# Minibinder variants against a TnsA endonuclease N-terminal domain-containing protein

The target is a TnsA endonuclease N-terminal domain-containing protein from Achromobacter.

Target sequence: MTFLPGRRVVSRSPHRRVGYVSCPWFQQEQIAYESLLELGFVRIALLCPGVQKIQAQPFKLPLGDGLHYTPDFLLTINDSLRLVVEVKPREHVPKHQSKLDVAADVLRRHGYEFLLCTDESIVVGGRHDKAAKLLRHGQSMTCPEHCARIASVVRGLKFPQTLERLSKLTGLEPHQVCGAIARRALTLDANLGLEKIYSPAHLKDKDDDGYSPYTAWLGAHD

Starting binder sequence: MKFIVDFWFPFSDKPDLDLYLPFYVDPEKLGLTGEEVFNKLGDWVKENYGDDVYFEFFIEDEE

Structure prediction before any mutation:
Amino acid sequence: MTFLPGRRVVSRSPHRRVGYVSCPWFQQEQIAYESLLELGFVRIALLCPGVQKIQAQPFKLPLGDGLHYTPDFLLTINDSLRLVVEVKPREHVPKHQSKLDVAADVLRRHGYEFLLCTDESIVVGGRHDKAAKLLRHGQSMTCPEHCARIASVVRGLKFPQTLERLSKLTGLEPHQVCGAIARRALTLDANLGLEKIYSPAHLKDKDDDGYSPYTAWLGAHD
Amino acid sequence: MKFIVDFWFPFSDKPDLDLYLPFYVDPEKLGLTGEEVFNKLGDWVKENYGDDVYFEFFIEDEE
């Protein structure tokens, strides 16, 4: 396919971006987004330990009196947990709080959990940019033998570990270890810092309903 | 409705480098919907950079 360079006749608007994310090692289906904030959330969620599926606008929820709510995203976690996520700039939250409270209550009665994510968790602290940089490395781990080295080392280690130590133990370059992070064969804390690297099971909790570690990780902010 | 299709994907071996490859797409000349254009761009990425590549693409709505 030949690139078709066009004239720049319309400038991009940073506030209105509609598109898709493709992350083939995560899921086959593309993930739609309707704002830069939603894009930032998707990048972050693709790195959350235990998250296995992301569906944009998954259903239309009746709230009563003819009112409806369509969630921005539904996350499937550990094959069973169903987390609805609404993404909204913090300045817009007060205007919608009453509807979101009703929606959260209805969702919780049906076995879902609800999380509101704002720019405070997505943009502040740079999580959206850190996630994008990490995801680019995922193609460095296409080789099944390299993936097997990571898996073998993970079985034998206590965590957390450093990037340098993991590179040494696996014989892989640091950018390939980052590729394993992109694929969540290794995982990070919510700040997406590389100082401490964890196993794929990092957020699995022995002692509750299972949602708390994931909502804390996804909604983290300084 | 105007489509400005900016196609963002990583294809550098340098981890801090982001590249944008903007496309101008005229769906009327192609006889395609917006979703069909997105799917063809995805097929193009797979053909040129492989099946196992992370990428993002977007359009901007006309204001």

All structures and binding outcomes here are computed predictions, unsupported by affinity measurements.

1. As a variant of the starting binder, the first incumbent, Tyr49Met/Tyr54Arg is predicted to bind far more weakly. Binder Tyr54, in a loop, rests against target Val21, Cys23, Trp25 and Leu135, while Tyr49 makes no lasting contact. The mutant cannot be placed reliably, but charged arginine probably suits that hydrophobic patch poorly.

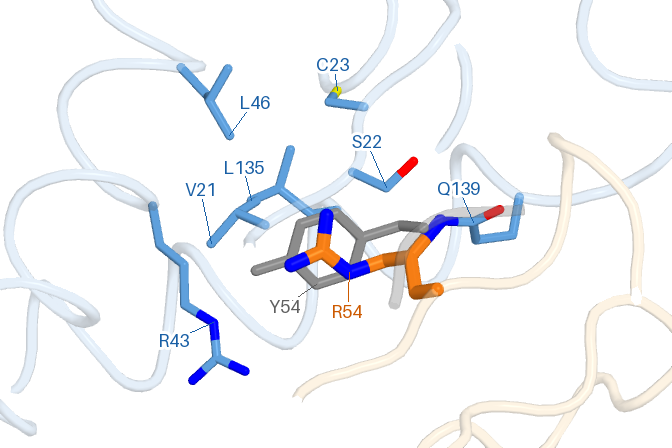
Tyr54Arg, with the old side chain gray, the new one orange and target residues blue, including Val21, Cys23 and Leu135. In every panel, a dashed line is a polar contact in that particular model; only those that persist from model to model count as bonds in the text.

2. The Lys2Phe/Leu17Glu mutations leave predicted affinity about the same, and the incumbent stays. Neither binder position, in the first strand and a loop respectively, steadily engages the target before or after.

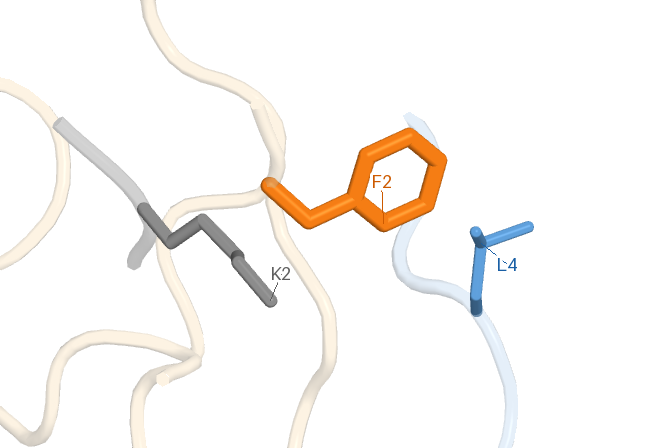
Lys2Phe with target Leu4.

3. The Leu41Ile/Asp52Tyr mutant shows reduced binding in the model. Binder loop residue Asp52 lies against target Thr142 and forms a salt bridge with target Arg183, whereas Leu41 has no stable partner. The mutant's placement is uncertain, but losing the negative charge is a plausible cause.

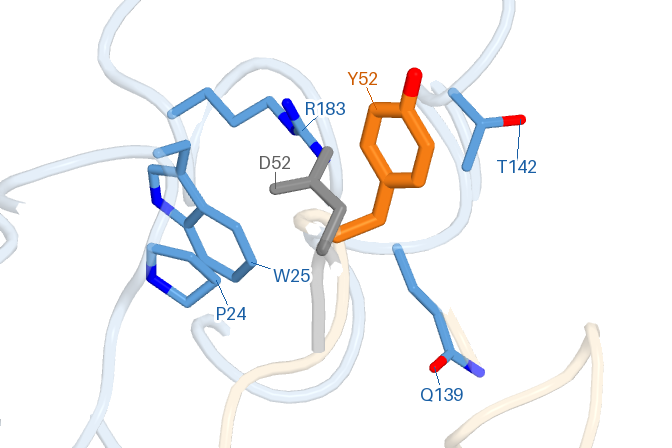
Asp52Tyr with target residues including Thr142 and Arg183.

4. In the Phe23Ala/Glu35His mutant, predicted binding is about as strong as in the incumbent, which is retained. Alanine gives up most of the second strand's packing against target Phe3, and helix position 35 still only grazes target Tyr20. The binder shifts, and a new salt bridge from its Asp16 to target Arg136 may compensate.

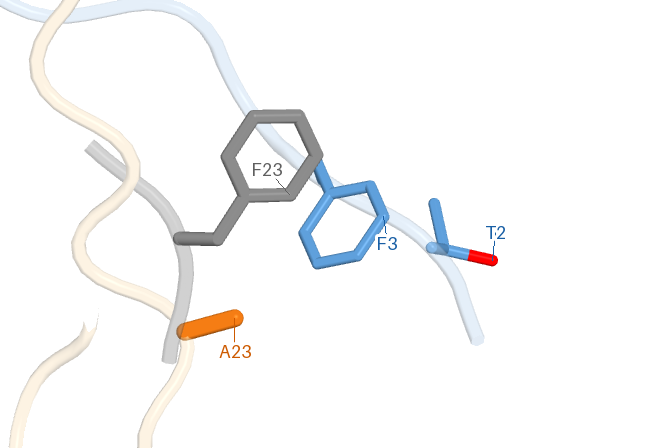
Phe23Ala with target Thr2 and Phe3.

5. Introducing Leu17Pro/Tyr20Glu into the binder roughly keeps its computed affinity, so the incumbent stands. Neither position holds a target contact in either form. Binder Glu60 pairs with target Arg17 as the pose moves, without evident benefit.

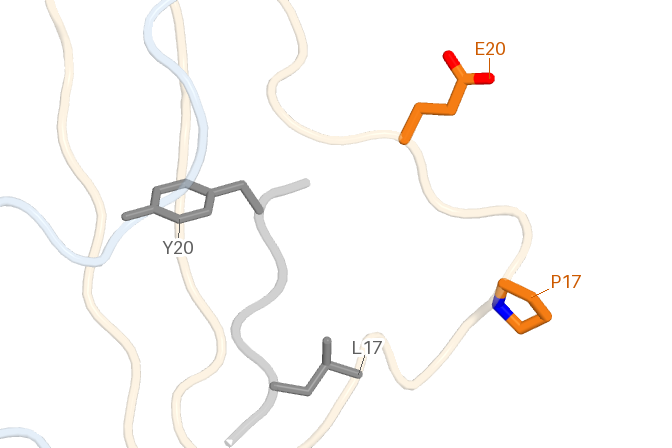
Leu17Pro/Tyr20Glu, with no target residue near enough to draw.

6. The next mutant modeled is Phe57Ile/Phe58Tyr, and it appears to enhance binding, becoming the incumbent. In the binder's third strand, Ile57 keeps the backbone hydrogen bonds to target Tyr20 and Tyr33 but lacks the old ring's packing against Tyr20. Binder Tyr58 lies against target Arg17, as phenylalanine did. These contacts do not explain the gain, and neither mutation can be credited alone.

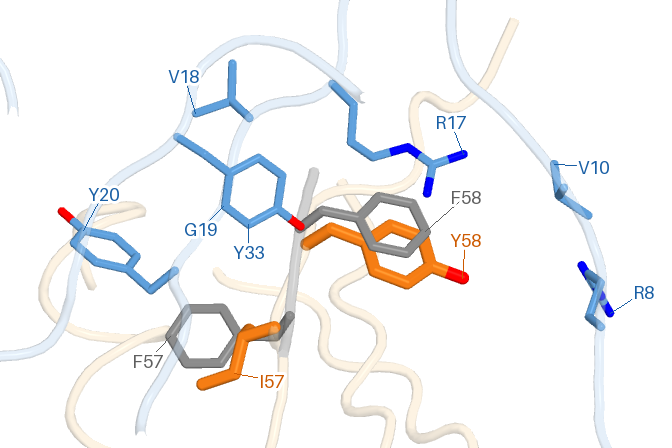
Phe57Ile/Phe58Tyr with target residues including Arg17, Tyr20 and Tyr33.

7. As a variant of the new incumbent, Asp52Asn/Tyr54Val is a weaker predicted binder. Neutral Asn52 loses the salt bridge to target Arg183, and Val54 retains packing only against Trp25 of the target's hydrophobic patch. Binder Trp8 moves from target Arg136 onto Val21, Arg43 and Leu135, apparently without making up the loss.

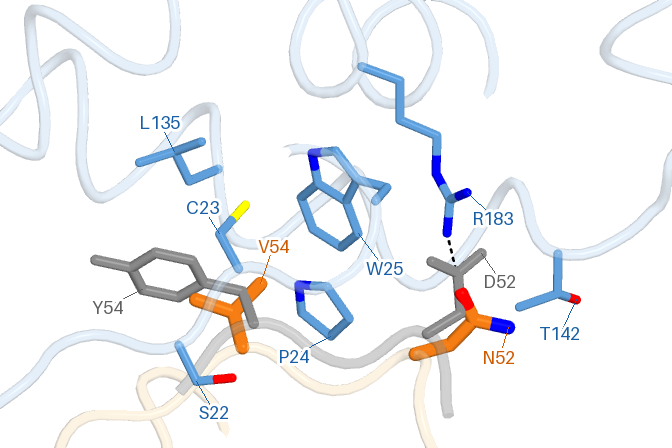
Asp52Asn/Tyr54Val with target residues including Trp25, Leu135 and Arg183.

8. The Asp52His/Tyr54Thr mutations compromise predicted affinity. Binder His52 forms no bridge to target Arg183. Thr54 keeps target Cys23 and Trp25 and adds hydrogen bonds to Gln139, but releases Val21 and Leu135. New polar contacts seem a poor exchange for the charge and the large ring together.

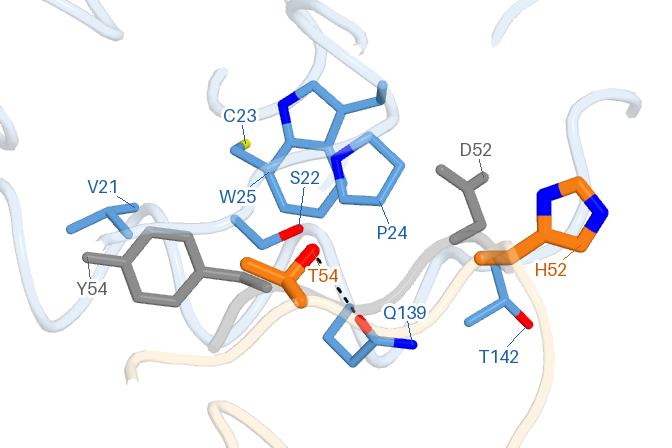
Asp52His/Tyr54Thr with target residues including Cys23, Trp25 and Gln139.

9. The Phe38Ile/Glu60Asp mutant probably has reduced predicted binding. On the binder's helix, Phe38 covers target Gly19 and Tyr20, while isoleucine reaches only Tyr20. Loop position 60 has no persistent contact with either acid, so the smaller helix side chain may account for any loss.

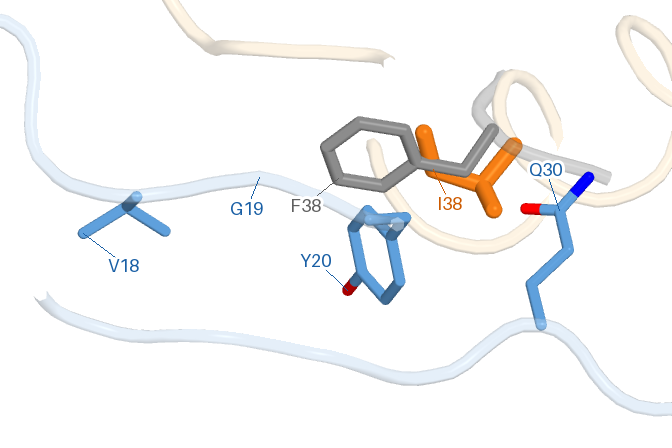
Phe38Ile with target Val18, Gly19, Tyr20 and Gln30.

10. In the Tyr24Leu/Phe55Asn mutant, computed binding is far weaker than in the incumbent. Binder Asn55, in the third strand, preserves the backbone hydrogen bond with target Ser22 but no longer packs against it. The binder shifts, and its Asp52 loses packing with target Thr142. Removing the ring at 55 may be responsible, although position 24, without a steady contact here, could affect the fold.

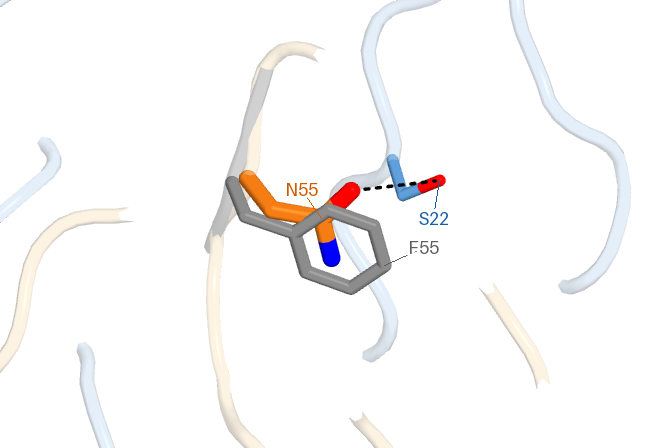
Phe55Asn with target Ser22.

11. Introducing Phe55Leu/Tyr58Met lowers the binder's predicted affinity. Both third-strand positions keep their target partners, Ser22 and Arg17 respectively, and binder Glu60 gains a salt bridge to Arg17. The contacts leave the decline unexplained, though flat rings may fit these surfaces better than aliphatic chains.

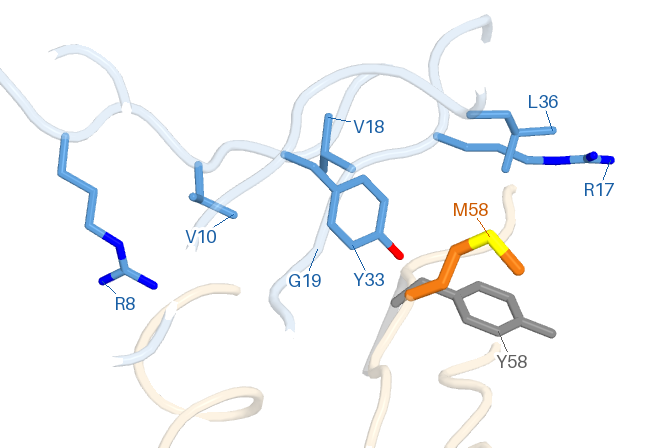
Tyr58Met with target residues including Arg17 and Tyr33.

12. When modeled, Phe7Leu/Trp8Pro appears to enhance binding, and it becomes the incumbent. In the binder's first strand, Pro8 takes over tryptophan's contact with target Arg136, which Leu7 now brushes. The shifted binder loses Pro10's packing against target Gln139 and Ile57's hydrogen bond to target Tyr33. The contacts offer no clear reason for the gain; proline might help by stiffening the backbone.

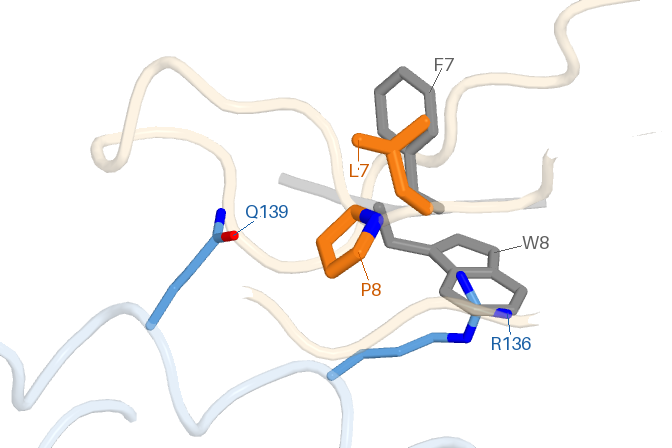
Phe7Leu/Trp8Pro with target Arg136 and Gln139.

13. As a variant of this incumbent, Pro15Leu/Phe55Tyr is expected to bind more weakly. Binder Tyr55 keeps its hold on target Ser22 and adds a hydrogen bond to Gln30, while loop position 15 stays unengaged. The binder gains packing against target Gln139, but its Asn39 loses a hydrogen bond to target Gln30 and its Asp18 a salt bridge to target Arg136. The added hydroxyl may displace Asn39.

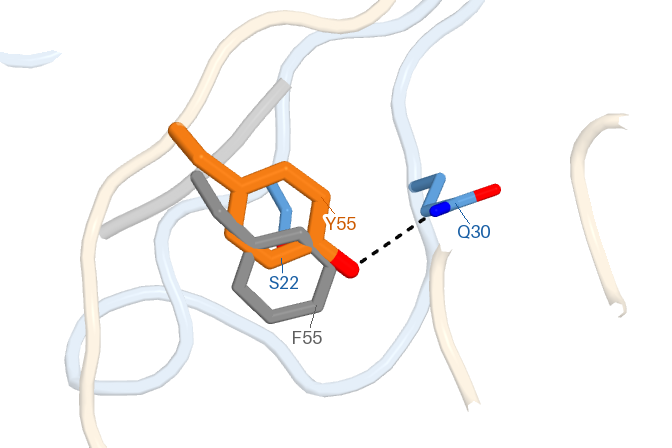
Phe55Tyr with target Ser22 and Gln30.

14. The Phe9Ser/Phe55His mutations boost predicted affinity and are carried forward. Binder loop residue Ser9 makes a backbone hydrogen bond to target Gln139, which phenylalanine only skimmed. His55 preserves both backbone pairing and packing with target Ser22. The new bond and a compact ring could each help, but their effects are not separated.

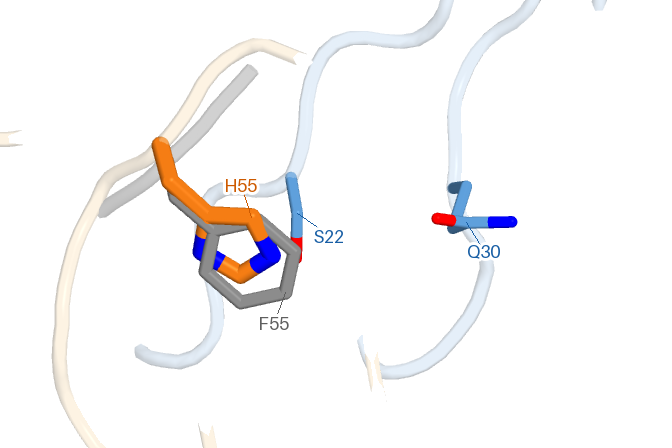
Phe55His with target Ser22 and Gln30.

15. The Asp51Glu/Val53Met mutant shows essentially unchanged predicted binding and is not kept. Both binder loop positions remain peripheral, with 51 glancing off target Pro24 and 53 off Ser22, Pro24 and Gln139. Packing gained by binder Tyr54 and Glu56 may offset that lost between binder Ile59 and target Arg12.

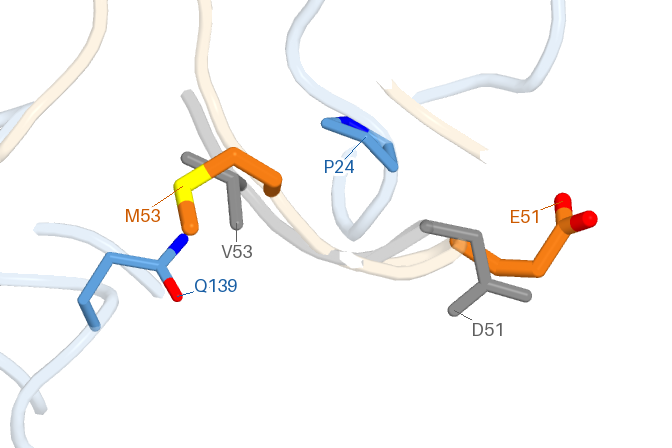
Asp51Glu/Val53Met with target Pro24 and Gln139.

The best design overall is mutant 14, which carries Phe7Leu/Trp8Pro/Phe9Ser/Phe55His/Phe57Ile/Phe58Tyr and is predicted to bind far better than the start.

Final sequence: MKFIVDLPSPFSDKPDLDLYLPFYVDPEKLGLTGEEVFNKLGDWVKENYGDDVYHEIYIEDEE

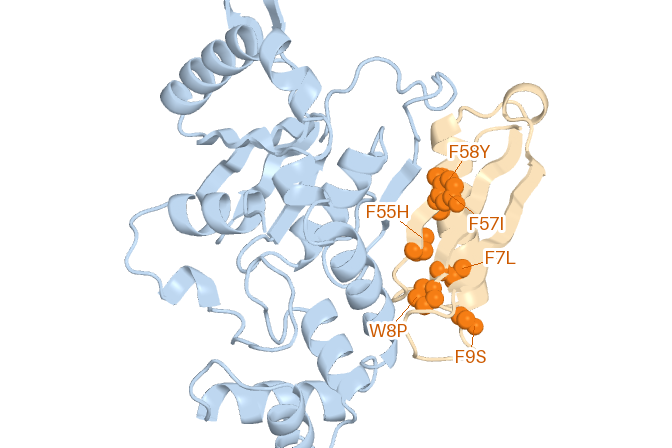
The final complex, with the target pale blue, the binder pale orange and side chains that differ from the start as orange spheres.

The predictions favor a binder strand whose positions 55, 57 and 59 pair backbone to backbone with target Ser22, Tyr20 and Val18. Along it, they favor histidine or phenylalanine at 55, isoleucine at 57 together with tyrosine at 58 against target Arg17, and glutamate at 56 facing target Arg43 and Arg136. Nearby, the preferred designs keep a large aromatic at 54 on the hydrophobic patch, an acid at 52 for target Arg183, and probably phenylalanine at 38. Binder Pro8 and Ser9 meet the target's Arg136 and Gln139 surface, where binder Asp6 and Asp18 add salt bridges to Arg136.

Because all mutations come in pairs, the cautions are inferences: avoid small or charged residues at 54, loss of the acid at 52, and asparagine, leucine or tyrosine at 55.